# Mutating a helical minibinder against an Anaerococcus glyoxalase-family protein

The starting design was an 85-residue minibinder that laid its second and third helices, and the loop between them, against a glyoxalase/bleomycin resistance protein/dioxygenase from Anaerococcus.

Target sequence: MAVGLAFTDGKCLEALHYYCNVFGLKEPEKVIRYSDFEEFNHPKEIKDRIYNSYLDIYDNRIYLYDVTNDKLINKGNNVRIVIETTSDNLYRAYMNFRKDSTVTMEPQKVNKRIFTTLIDKYDISWQFIAEITE

Starting binder: HHDDDDDEDDEDDKKFFKKLDKEMKKEAKKLLKGVSKKKLKEAEKEISDTIKDLKEIKKKRKKFSYDIIRDLVRYVVRMLAKEAQ

Modelled complex:
């Protein structure tokens, strides 16, 4: 299963760069824009928006796209992206996200796992879970 | 002598972070042997700035454990060493 993240104000491309820096990923070379579909008659401002793109974040494919009407987005707090990964990946994500995100739970040990939760500057809710080795 | 849980926590925090700064700078000096004195000073400043930030977070989030804070700073030291190579 994969998730799709919707962005307002044409911010998807900016978010792609941001997440590449957060997670240490290569920038995607190709994205699909609304202008790639001839049957769409959007204004020029909308035509350049991202219809579909993705990043592979710690072995999880996550799709990113722009909406064409920002008023159709309902931002809520009842959905969260959960990434199970290594402790170093969790620490990288936390240390890079914390600078401009709302950390709702600092990394904490529970049994043999580390958990952390945050809401990033695009209002995306994340949880990272790592097994403690040794 | 005052027995206040808040006062004891603050004093323990001071001791922990002071010791952590010294330990992580020692570790950085070991891992960054052979790099310029300028690069080592830059790494030590980033370590101290990171520790300062985590100390402020610890003040607000008492459940933020010493063990995790140490692991986070050790992670930063390892990353700075990789970048210098």
């Amino acid at each position: 299963m994969a998730v799709g993240l919707a962005f307002t104000d044409g911010k998807c491309l900016e978010a792609l760069h941001y997440y590449c820096n957060v997670f240490g990923l290569k920038e995607p070379e190709k994205v699909i824009r609304y202008s790639d579909f001839e049957e769409f008659n959007h204004p020029k401002e909308i035509k350049d928006r991202i219809y579909n793109s993705y990043l592979d974040i710690y072995d999880n494919r996550i799709y990113l796209y722009d909406v064409t009407n920002d008023k159709l987005i309902n931002k809520g707090n009842n959905v969260r992206i959960v990434i199970e990964t290594t402790s170093d990946n969790l620490y990288r994500a936390y240390m890079n996200f914390r600078k401009d995100s709302t950390v709702t739970m600092e990394p904490q040990k529970v049994n043999k796992r580390i958990f952390t939760t945050l809401i990033d500057k695009y209002d995306i809710s994340w949880q990272f879970i790592a097994e403690i080795t040794e | 002598h005052h027995d206040d849980d808040d006062d004891e926590d603050d004093e323990d925090d001071k001791k922990f972070f002071k010791k952590l700064d010294k330990e992580m700078k020692k570790e950085a000096k070991k891992l960054l042997k052979g790099v310029s004195k300028k690069k080592l000073k830059e790494a030590e400043k980033e370590i101290s700035d990171t520790i300062k930030d985590l100390k402020e977070i610890k003040k607000k989030r008492k459940k933020f454990s010493y063990d995790i804070i140490r692991d986070l700073v050790r992670y930063v030291v390892r990353m700075l060493a990789k970048e210098a190579q």

Binder helix 3 set D71, L72 and Y75 against the target helix bearing Y91, R92, Y94 and M95, with I68 reaching the neighbouring P107, K109 and I114. The binder's I57, R61 and F64 gathered around target E106, while its D53 and R78 formed salt bridges with target R98 and D88. Throughout, residues numbered 88 or higher are the target's, and lower ones are the binder's.

All structures and binding changes here came from a model's predictions, not from measurement. Each mutant was built on and compared with the reference, the best design up to that point.

## I68V and R78G

I68 rested on P107, K109 and I114, and R78 paired with D88. The predicted effect of I68V with R78G on affinity was strongly detrimental. The model could not place this mutant reliably; lost packing, a lost charge pair or glycine weakening the helix could each have contributed.

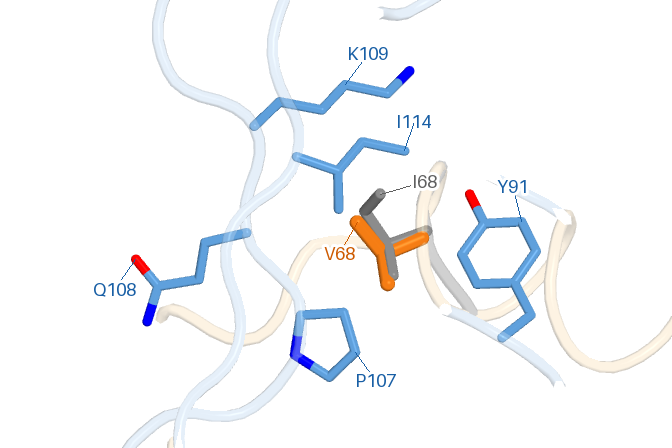
I68V laid onto the earlier pose near Y91, P107, K109 and I114, with the old side chain gray, the new one orange and target residues blue. Dashes in these pictures mark polar contacts in a single prediction; the text follows the consensus of the predictions, so the two can differ.

## Y75V

Y75 lay across Y91 and R92. With valine there, the complex was predicted to be far looser. No dependable pose emerged, suggesting that this design relied on the ring's broad surface.

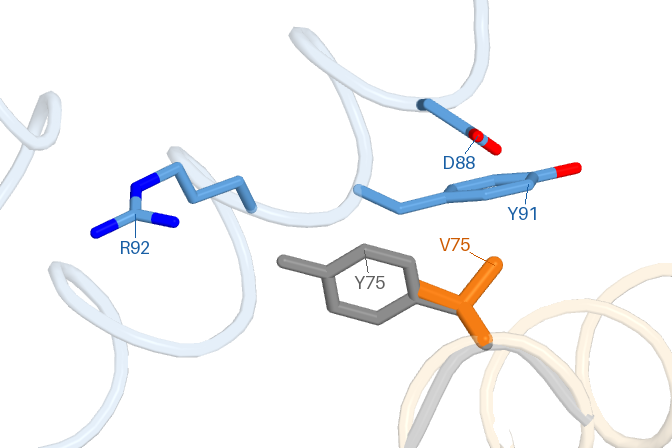
Y75V laid onto the earlier pose beside target D88, Y91 and R92.

## F64M

F64, in the loop, leaned on E106. F64M made for a worse predicted binder. Methionine kept that contact, but a flexible chain may fill the space less well than a flat ring.

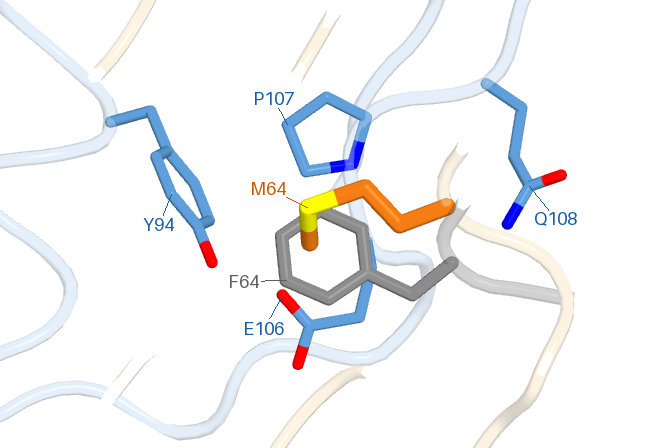
F64M with target Y94, E106, P107 and Q108.

## D53E and D71W

D53 paired with R98, and D71 touched Y91. Together, D53E and D71W were computed to be very detrimental to affinity. E53 kept the salt bridge and W71 reached D88 and Y91, but Y75 left Y91 and the R78–D88 pair broke. The indole may have displaced its neighbours, though neither mutation was tested alone.

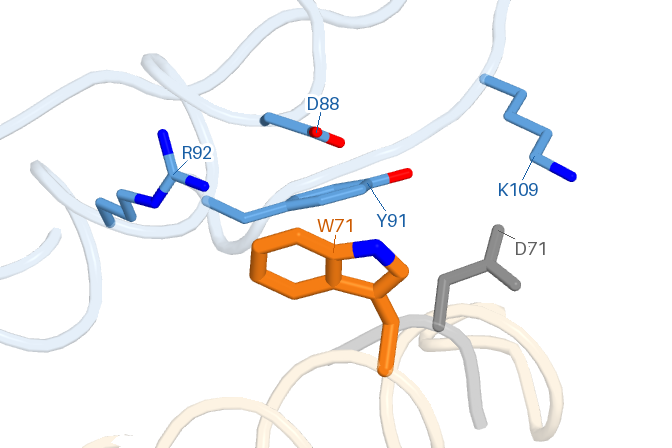
D71W with target D88, Y91, R92 and K109.

## T50N, D71K and M79D

T50 only grazed M95, D71 touched Y91, and M79 just brushed R92. The complex bearing T50N, D71K and M79D was predicted to be tighter, and this mutant became the reference. N50 lay against M95 and hydrogen-bonded to R98, K71 stayed on Y91, and D79 formed a salt bridge with R92. Elsewhere R61 paired with E106, while R78 released D88. Giving both target arginines new polar partners plausibly helped, but the credit belongs to the set.

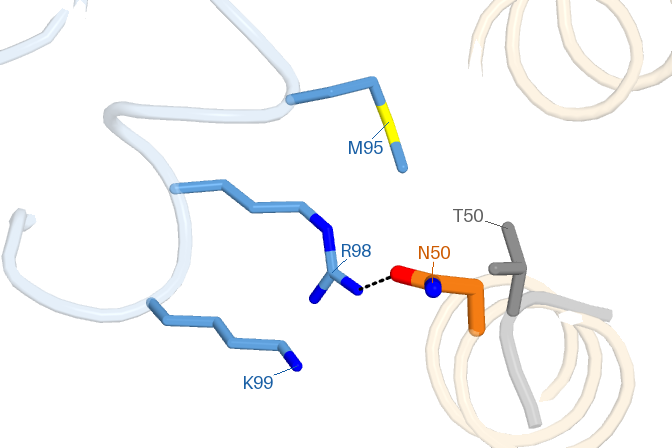
T50N with target M95, R98 and K99.

## Y75V on the new reference

Y75 now hydrogen-bonded to R92 and lay against R92 and M95. This time Y75V made for a better predicted binder and was carried forward. V75 sat on Y91 and R92, and D79 added packing against R92. Perhaps, with N50, K71 and D79 in place, the ring was dispensable and a smaller residue let the helix settle. The same mutation had opposite outcomes in different surroundings.

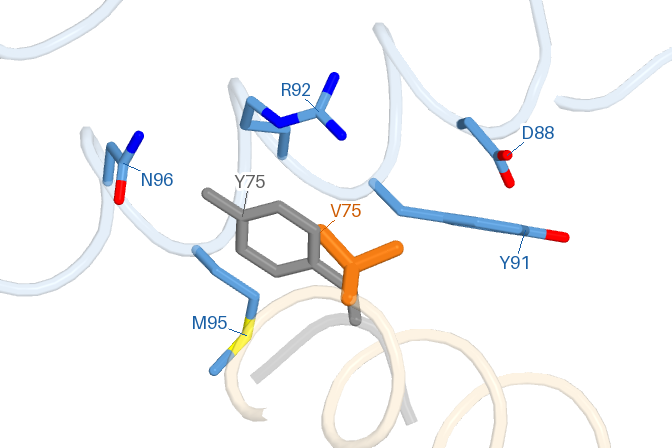
Y75V with target D88, Y91, R92 and M95.

## N50Q, I57M and R61H

N50 engaged M95 and R98, I57 touched E106, and R61 formed a salt bridge with it. The expected effect of N50Q, I57M and R61H on affinity was detrimental. Q50 and M57 kept their predecessors' contacts, while H61 merely touched E106. The lost salt bridge is one candidate, but the cause was not isolated.

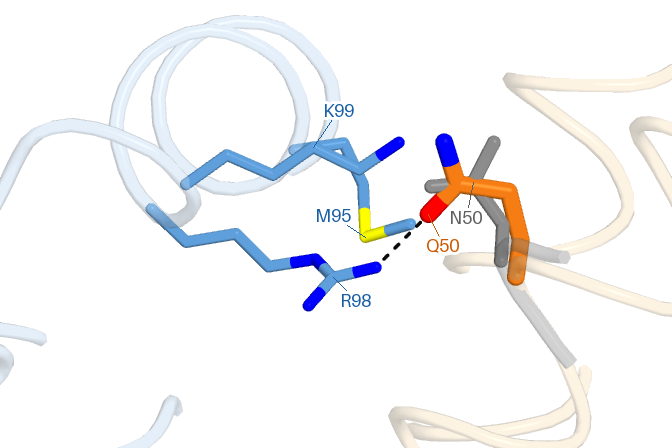
N50Q with target M95, R98 and K99.

## I68D

I68 lay against P107 and Q108. With I68D, the modelled complex was much looser. Aspartate hydrogen-bonded to Y91 and paired with K109, yet L72 lost P107 and V75 lost Y91. The new polar bonds probably could not repay the cost of stripping water from a carboxylate and disturbing the nonpolar packing.

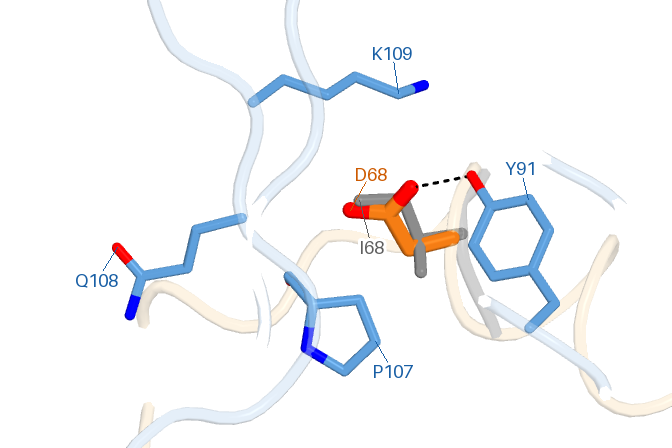
I68D with target Y91, P107, Q108 and K109.

## L54V and R61I

L54 rested on M95, and R61 paired with E106. L54V with R61I made for a far worse predicted binder. Both new residues touched the same partners, though without the salt bridge. Valine's shorter reach and weaker helix preference may have mattered, but its share cannot be separated from isoleucine's.

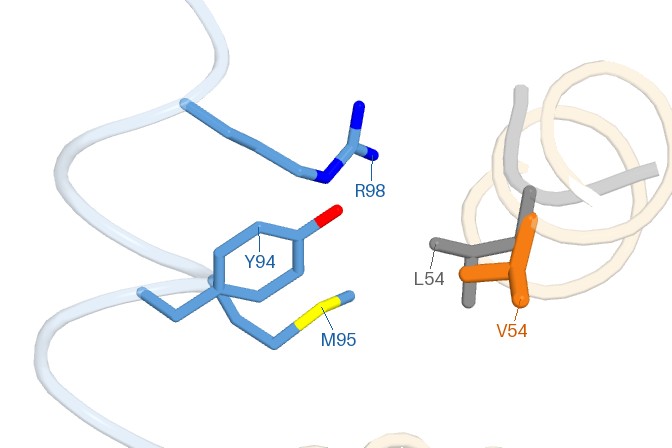
L54V with target Y94, M95 and R98.

## N50T, V75Y and D79M

N50 engaged M95 and R98, V75 sat on Y91 and R92, and D79 paired with R92. Restoring the starting residues through N50T, V75Y and D79M was predicted to harm affinity greatly. T50 scarcely reached the target, Y75 lay on R92 and M95, and M79 found no lasting partner. K71 remained, so it apparently could not sustain the gains alone.

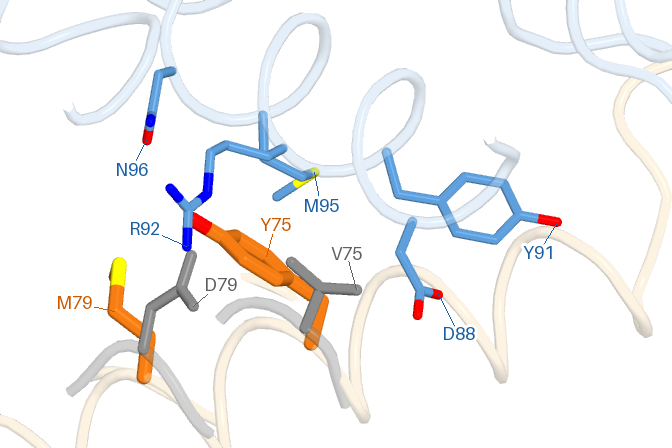
V75Y and D79M with target D88, Y91, R92 and M95.

## I57R

I57 touched E106. The complex bearing I57R was predicted to be about as tight as before, and the reference stood. Arginine paired with E106 and hydrogen-bonded to the backbone of R98, but came near that residue's positive charge, and D53 lost its packing there. Gains and costs seem to have cancelled.

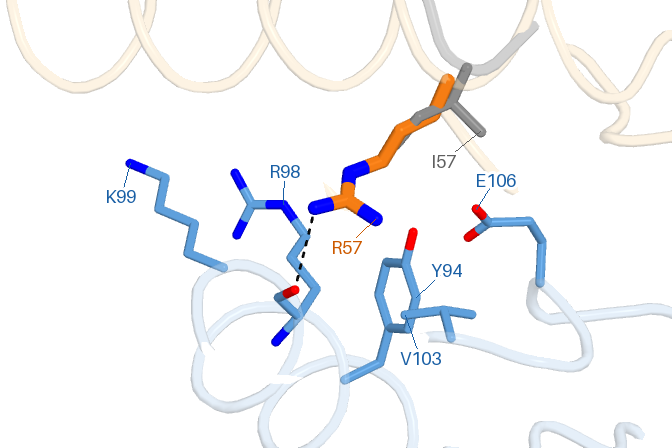
I57R with target Y94, R98, V103 and E106.

## L72M

L72 sat among Y91, Y94, M95 and P107. L72M made for a worse binder in the model. Methionine kept the same partners, so the contacts do not explain the drop; its greater length may have suited the space poorly.

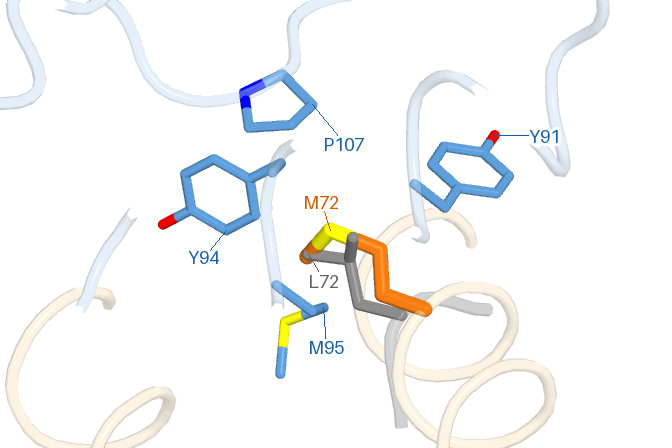
L72M with target Y91, Y94, M95 and P107.

## L54E

L54 rested on M95. The computed effect of L54E on affinity was strongly detrimental. Glutamate left M95 to pair with R98, and N50 lost both its packing and its hydrogen bond. The new salt bridge apparently came at the expense of a better arrangement.

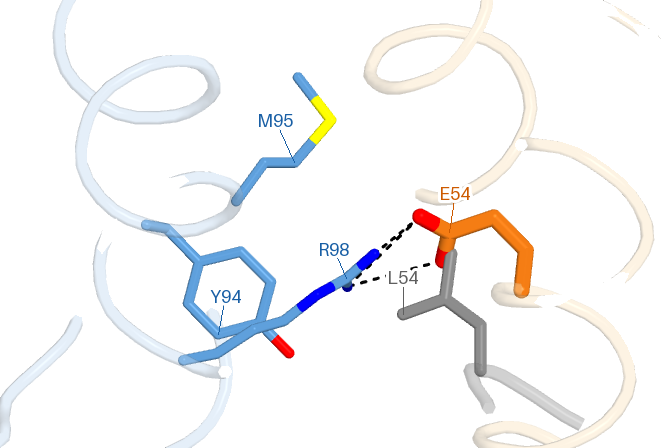
L54E with target Y94, M95 and R98.

## F64V and V75I

F64 leaned on E106, and V75 on Y91 and R92. With F64V and V75I, the complex was expected to be looser. V64 still touched E106, while I75 exchanged Y91 for D88, which also regained R78. Losing the ring at 64 would fit the F64M result, although either mutation could be responsible.

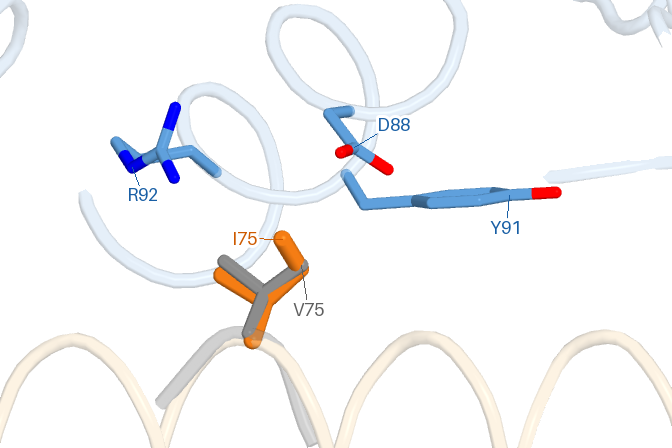
V75I with target D88, Y91 and R92.

## N50Y

N50 lay against M95 and hydrogen-bonded to R98. N50Y made for a worse predicted binder. Tyrosine kept the packing but not the hydrogen bond, suggesting that a well-placed polar group mattered more here than bulk.

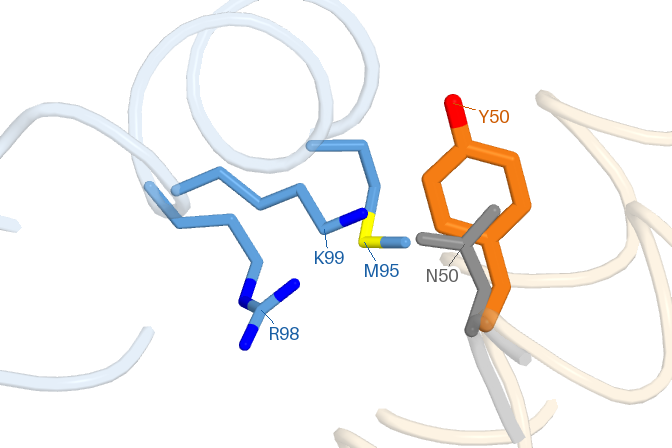
N50Y with target M95, R98 and K99.

## K63H and L72W

K63, in the loop, only skimmed Q108, while L72 sat among Y91, Y94, M95 and P107. The predicted effect of K63H with L72W on affinity was severely detrimental. The binder's placement became uncertain. Crowding by tryptophan seems the likelier cause, though K63H cannot be excluded.

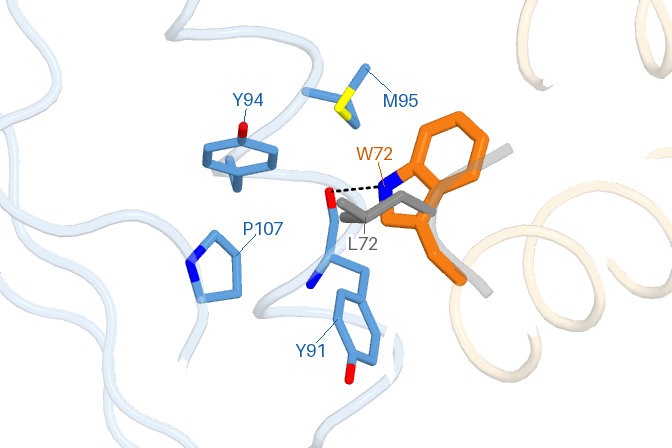
L72W with target Y91, Y94, M95 and P107.

## L54V, F64N and L72Y

L54 touched M95, F64 touched E106, and L72 occupied the central nonpolar patch. The complex bearing L54V, F64N and L72Y was predicted to be far looser. It had no reliable pose. A ring at 72 may again have been too large, but the other mutations also removed nonpolar surface.

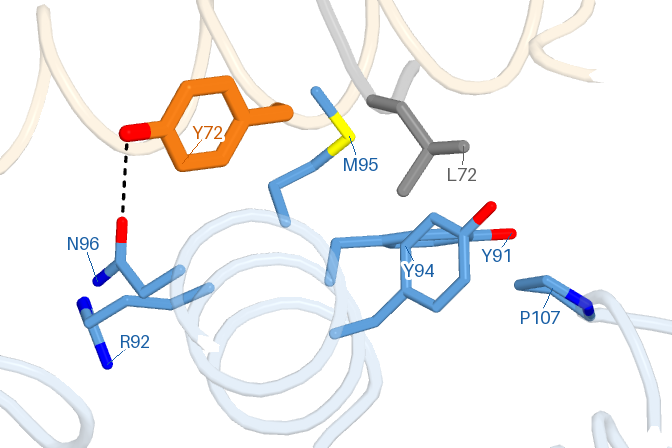
L72Y with target Y91, Y94, M95 and P107.

## I68Q

I68 lay against P107 and Q108. I68Q made for a much worse predicted binder. Glutamine hydrogen-bonded to Y91 and the P107 backbone, but packing was lost at L72, V76 and D79. Since a neutral amide fared poorly just as aspartate had, the problem was probably the loss of isoleucine's nonpolar shape rather than charge alone.

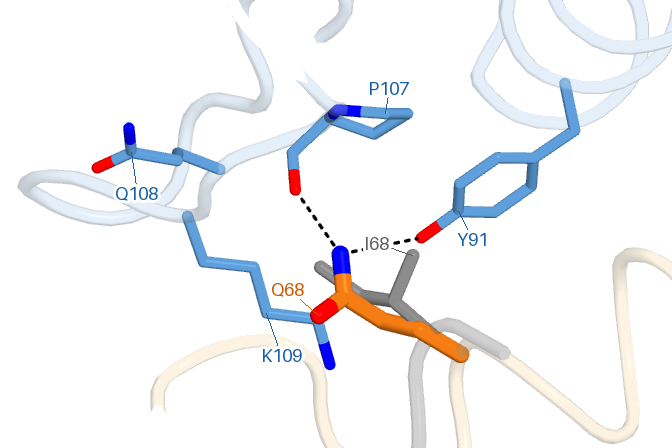
I68Q with target Y91, P107, Q108 and K109.

## R61N and L72A

R61 paired with E106, and L72 touched Y91, Y94, M95 and P107. The predicted effect of R61N with L72A on affinity was beneficial, and the mutant became the reference. N61 touched E106 without a salt bridge, and A72 kept only Y91 and M95, while L54 gained R98 and V75 gained D88. Alanine may have let the helices sit closer, consistent with the setbacks from larger residues at 72, but neither mutation was isolated.

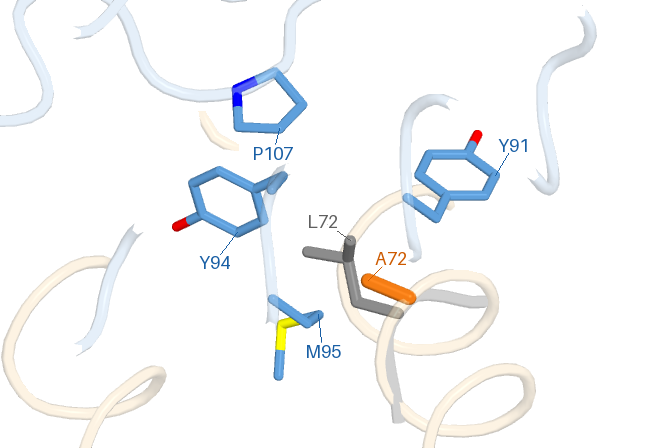
L72A with target Y91, Y94, M95 and P107.

## The resulting design

That mutant was the best overall, carrying T50N, R61N, D71K, L72A, Y75V and M79D. It was predicted to bind far better than the starting design, with a confidently modelled interface.

Final binder: HHDDDDDEDDEDDKKFFKKLDKEMKKEAKKLLKGVSKKKLKEAEKEISDNIKDLKEIKKKNKKFSYDIIRKAVRVVVRDLAKEAQ

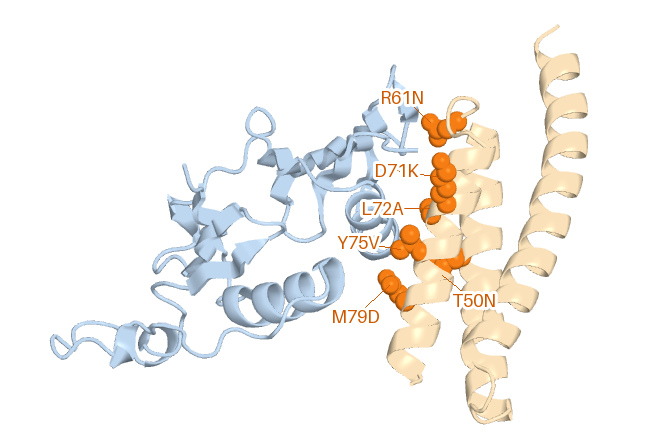
The whole final complex, with the target pale blue, the binder pale orange and side chains that differ from the start as orange spheres.

## What this target wants from a binder

The predictions favored compact nonpolar residues over the target's Y91 and M95: leucine at binder position 54, valine at 75 and 76, and alanine at 72, the last tested only alongside N61. Toward P107, they favored isoleucine at 68 and phenylalanine at 64.

Around that core, the favored design met the target's positive charges with polar or acidic partners: N50 and D53 for R98, D79 for R92, and E46 for K99. K71 lay against Y91. Near E106, position 57 accepted isoleucine or arginine, and a salt bridge from 61 was not essential.

The predictions argued against enlarging 72, replacing the ring at 64, putting tyrosine at 50, and trading nonpolar packing at 54 or 68 for polar bonds. They favored valine at 75 only once N50, K71 and D79 were in place.